The binder covers a stretch of β-strands and neighbouring loops on a chitin-binding type-2 domain-containing protein from Neoheterodontei, a surface where aromatic rings lie among polar side chains.

Target sequence: MTFLAVFAAATLLSLAHGETNCAALPDGHYSIGCKVYDVCTNHVLTTVECPINKVYNNVTKQCDYQNHVAPPCGLVRDCTHKADGSYVDLTLNCTSYYTCSHHVYFGHNFCTPGTVFDETLGTCVWPVDAKPPCGTKTP

Starting minibinder, 63 residues: MRRKVKMRKEDGNYYFFDDYGIQMQFPAEISLKRLKKHLKKEAERTGDPMYYDAYEEVRKELR

The binder's third strand pairs with the backbone of target H108 and F110, and its first helix lies against target T99 and F106. Structures and effects on binding are all computed, so they are presumably reasonable guesses rather than measurements. Each mutant edits the best binder so far, the baseline, and is compared with it.

With P27→A, the modelled interface deteriorates sharply. The proline sits in the loop after the third strand, resting against target Y105, and the mutant has no reliable binding position. Alanine is smaller and more flexible, so it may give up both that contact and the loop's shape.

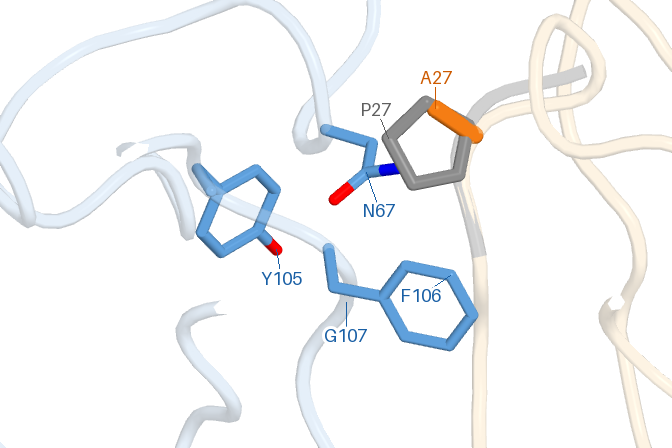
P27→A near target Y105 and F106, with the old side chain gray, the new one orange and target residues blue. Throughout, dashed lines are the polar contacts of just the one model drawn; the text goes by what most predictions agree on, which may be fewer bonds.

I30→F + R45→I makes the modelled interface much worse. In the baseline, loop residue I30 touches target F106, while R45 in the first helix hydrogen-bonds to the backbone of target G122. The mutant's placement is uncertain. Phenylalanine may crowd the loop, and an isoleucine side chain cannot form the hydrogen bond, so either edit could be responsible.

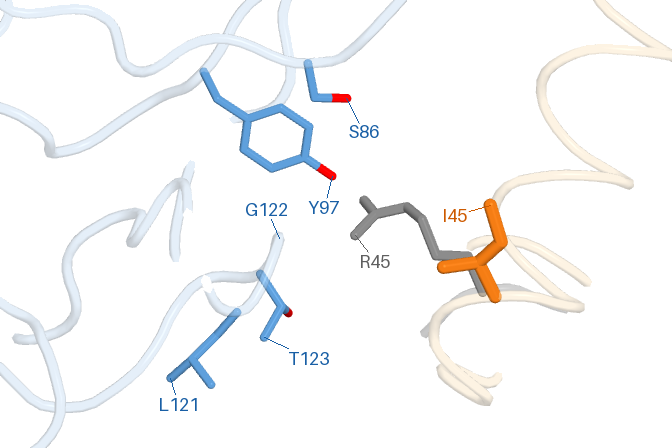
R45→I near target L121 and G122, with the mutant laid onto the baseline's pose.

Under I30→W alone, the modelled interface also deteriorates greatly. The isoleucine's contact with target F106 gives way to no dependable arrangement. Tryptophan's broad, rigid ring probably needs more room than this loop position offers, however well its hydrophobic character might suit an aromatic neighbour.

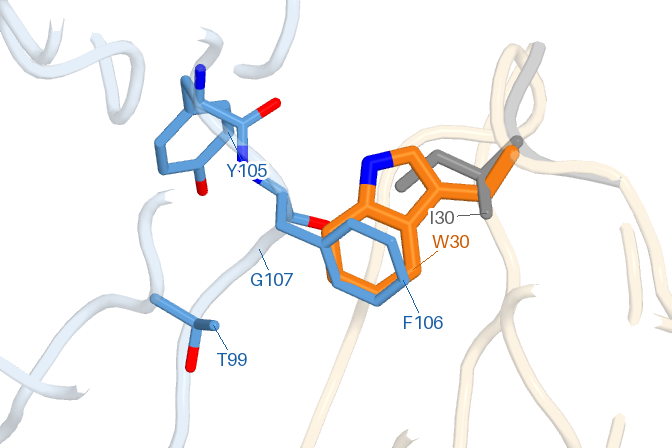
I30→W near target F106, with the mutant superimposed on the baseline's pose.

With Y51→F, the modelled interface improves, and the edit enters the baseline. The tyrosine, in the second helix, hydrogen-bonds to target Y97 and N109, whereas phenylalanine lacks the hydroxyl and simply rests against N109. The contacts alone do not explain the gain, though interface hydrogen bonds do not always repay the cost of taking a polar group out of water.

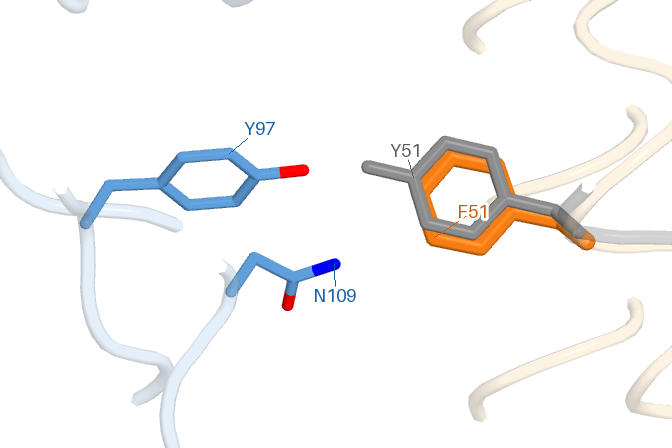
Y51→F beside target Y97 and N109.

The modelled interface deteriorates with M24→Q + I30→V. Binder M24, on the third strand, lies against target N109, and binder I30 against target F106, but the mutant's contacts cannot be trusted. A polar amide may fit less well than methionine, or valine may reach less far; this pair cannot separate the two.

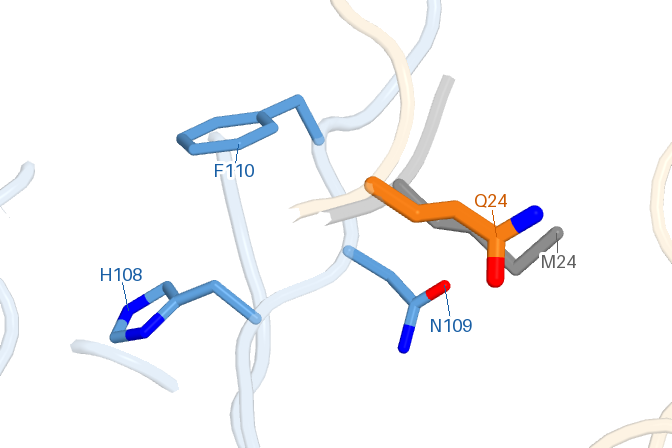
M24→Q beside target H108, N109 and F110.

F26→W + E29→R brings a steep deterioration of the modelled interface. In the baseline, F26 on the third strand covers target F106 and G107, and E29 in the following loop hydrogen-bonds to target H68. No convincing complex emerges for the mutant. The larger ring may not fit so near the target backbone, and reversing the charge may upset the bond to histidine.

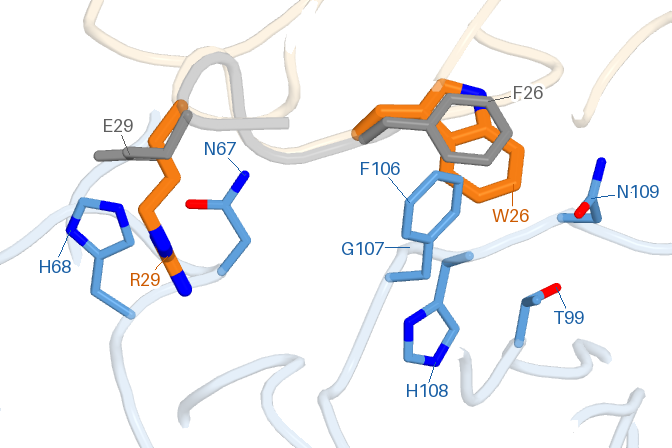
F26→W + E29→R with target H68, F106 and G107.

For I22→V + E29→A, the modelled interface is again far worse. Binder I22, at the start of the third strand, leans on target F110, and valine shortens that side chain. Alanine removes the carboxylate that bonds to target H68. Either loss could matter, and the mutant is placed too uncertainly to say which.

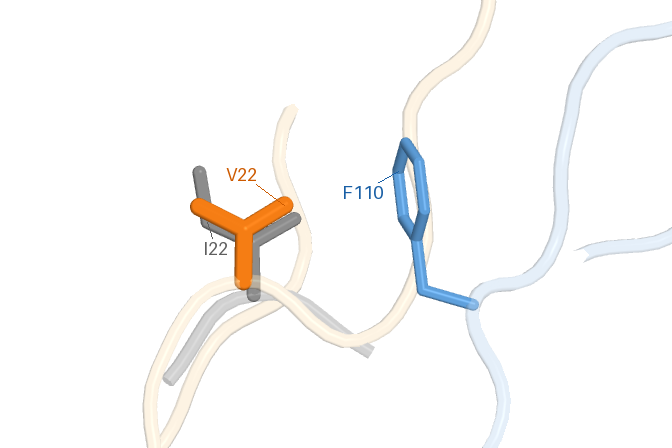
I22→V next to target F110.

I22→S + I30→V improves the modelled interface, and both edits are carried forward. Serine only grazes target F110, C111 and T112, while valine keeps the contact with target F106. Elsewhere, binder Q23 settles against target F110 and binder E10 against target Y65, although binder Q25 loses touch with target L75. The gain may come from this rearrangement, and neither edit can take sole credit. Since valine is acceptable here, M24→Q becomes the likelier cause of the earlier decline with M24→Q + I30→V.

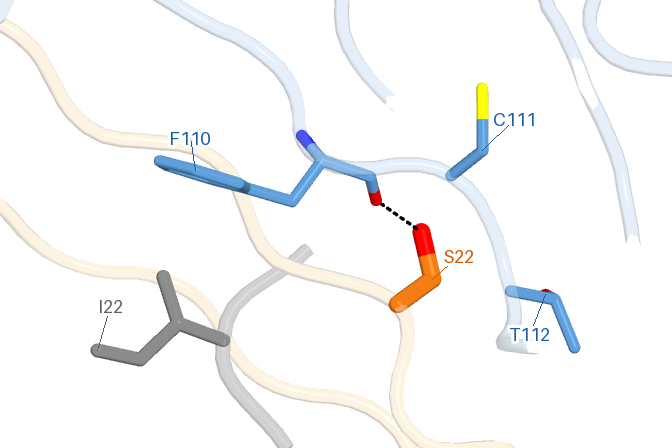
I22→S near target F110, C111 and T112, with the old binder laid onto the new pose.

With M24→Q + Q25→M, the modelled interface deteriorates severely. In the baseline, M24 contacts target N109, while Q25 hydrogen-bonds to target N67, lies against F110 and pairs with the backbone of H108. The mutant finds no clear position. Exchanging the two residues preserves composition, but neighbours on a strand point in opposite directions, so each probably lands in surroundings that suit the other.

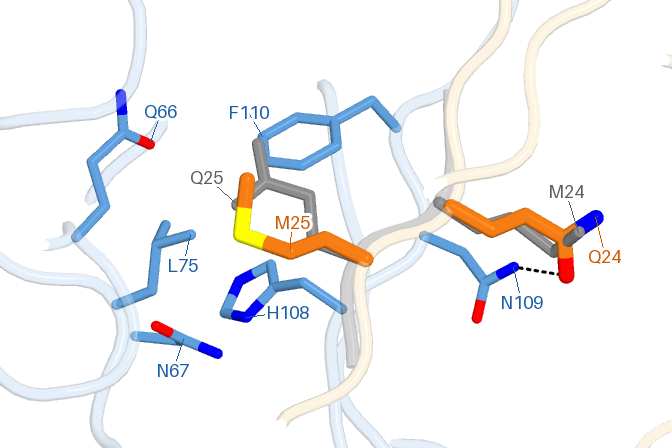
M24→Q + Q25→M among target N67, H108, N109 and F110.

A large deterioration of the modelled interface follows M24→Q + P27→A. The baseline's methionine meets target N109 and its proline meets target N67 and Y105, whereas the mutant yields no trustworthy contacts. P27→A was very damaging alone, so it could account for this result without help from the glutamine.

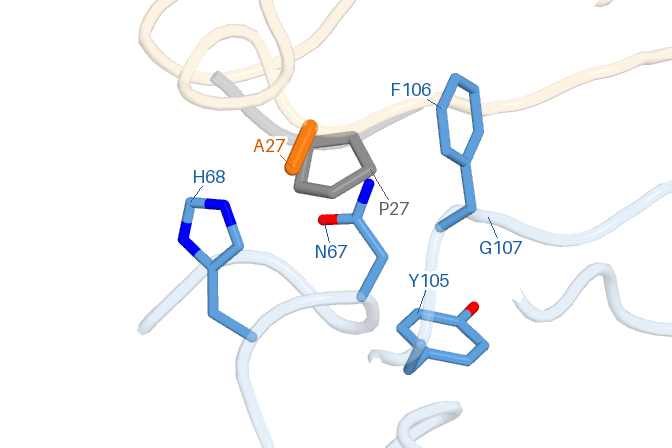
P27→A near target N67, H68 and Y105.

M24→Q + A28→P leaves the modelled interface much poorer. Binder A28, in the loop, only brushes target H68, and the mutant cannot be placed with confidence. Proline might strain the loop, but the recurrence of M24→Q suggests that methionine's fit against target N109 is hard to replace.

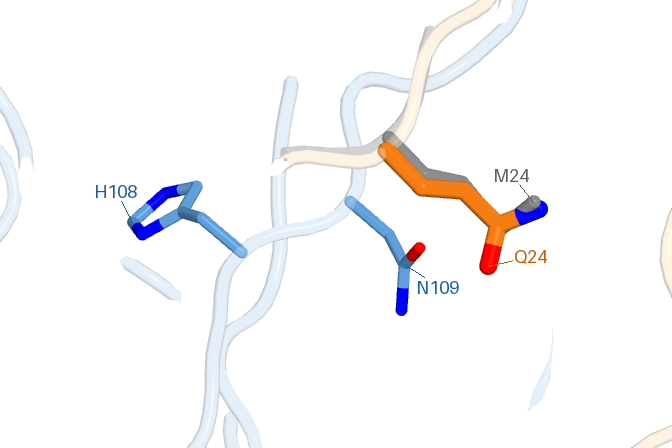
M24→Q next to target H108 and N109.

The modelled interface improves with Y20→I + A28→P, and this mutant becomes the baseline. Both binder positions lie in loops. Tyrosine only skims target T112 and P113, whereas isoleucine sits against T112; proline likewise turns alanine's light touch on target H68 into a fuller contact. Closer packing at either site may help, as may a stiffer loop. Proline is evidently tolerated in this combination, which casts more suspicion on M24→Q in the previous mutant.

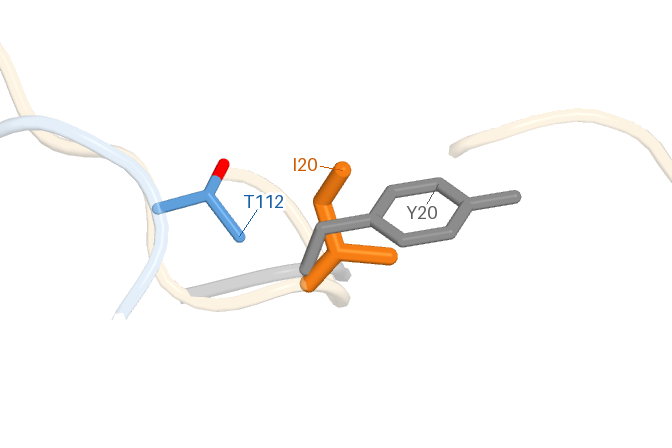
Y20→I beside target T112.

With D11→Y, the modelled interface deteriorates markedly. The aspartate, in the loop between the first two strands, both touches and hydrogen-bonds to target Y65. Tyrosine keeps the touch but loses the bond, suggesting that a short acceptor for the target's hydroxyl is worth more here than another ring.

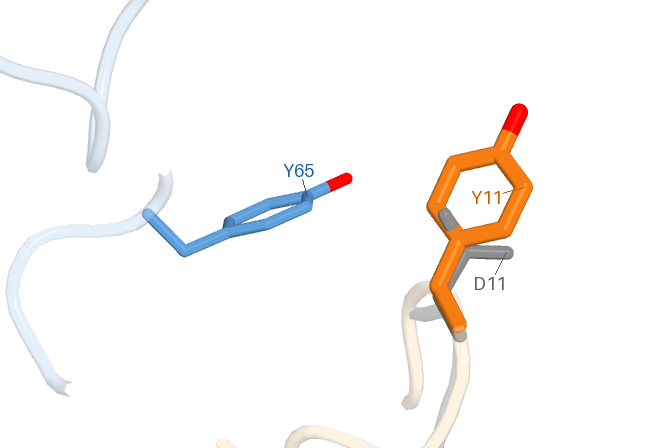
D11→Y beside target Y65.

E10→A + R45→N causes a large deterioration in the modelled interface. Binder E10, on the first strand, lies against target Y65 and hydrogen-bonds to it, while binder R45 reaches the backbone of target G122. The mutant's position is unresolved. Alanine cannot make the first bond and asparagine is probably too short for the second, but their shares of the loss are unknown.

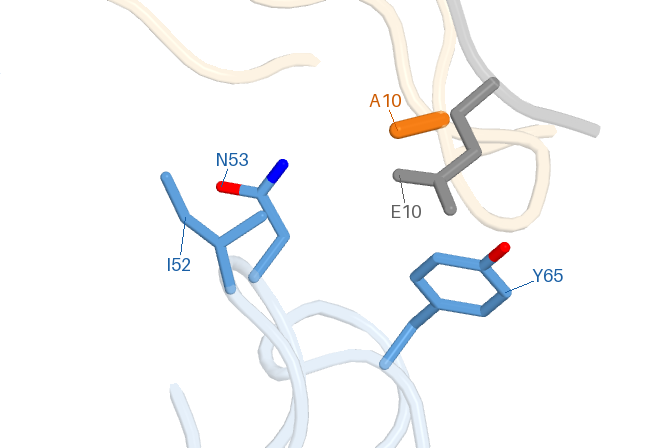
E10→A near target I52, N53 and Y65, with the mutant overlaid on the baseline's pose.

Given Q23→I + F26→W, the modelled interface deteriorates sharply. Binder Q23 pairs with target F110 through the backbone and also rests against it, and binder F26 covers target F106 and G107. No reliable arrangement replaces these contacts. Isoleucine can in principle keep a backbone bond, so the bulky tryptophan, present in an earlier steep decline, is the stronger suspect.

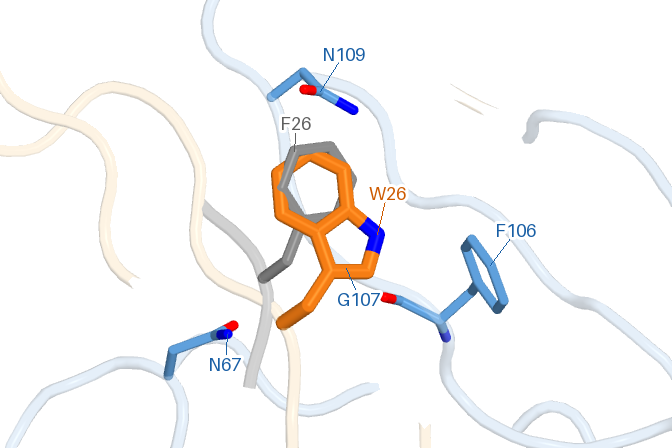
F26→W near target F106, G107 and N109.

N13→S + Q23→T leaves the modelled interface essentially unchanged, and the baseline stays as it is. On the second strand, serine keeps asparagine's hydrogen bond to target N67 but not its contact with target Y65. Threonine keeps the backbone bond to target F110 without packing against it. The hydrogen bonds therefore seem to matter more than the packing at these two positions.

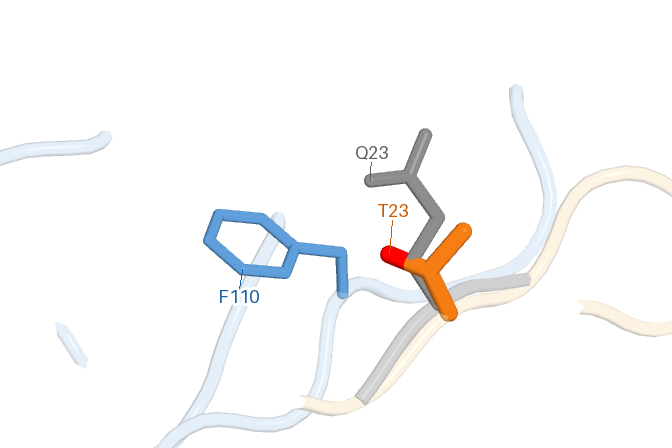
Q23→T next to target F110.

The best design overall carries Y20→I + I22→S + A28→P + I30→V + Y51→F. Its modelled interface is greatly improved over the start and is predicted with confidence.

Final sequence: MRRKVKMRKEDGNYYFFDDIGSQMQFPPEVSLKRLKKHLKKEAERTGDPMFYDAYEEVRKELR

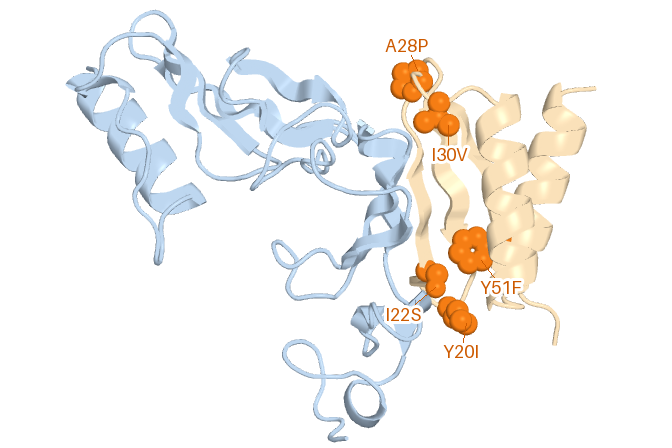
The final complex, with the target pale blue, the binder pale orange and side chains that differ from the start as orange spheres.

The predictions favor a binder whose third strand pairs, at positions 23 and 25, with the backbone of target F110 and H108. Around this pairing they favor closely fitting nonpolar side chains: binder M24 on target N109, F26 on target F106 and G107, P27 on target Y105, and a compact residue such as valine at 30 on target F106. At the margins, the preferred combination places binder I20 and a hydrogen-bonding S22 at target T112 and binder P28 at target H68, with phenylalanine rather than tyrosine at binder position 51.

Among the polar contacts, the bond from binder D11 to target Y65 has the clearest support. Binder E10, Q25, E29 and R45, which bond to target Y65, N67, H68 and G122 respectively, also look worth keeping, although they were edited only in pairs. Smaller polar residues are tolerated at binder positions 13 and 23. The changes to avoid, as far as predicted binding goes, are tyrosine at 11, alanine at 27 and tryptophan at 30, and probably also glutamine at 24 and tryptophan at 26.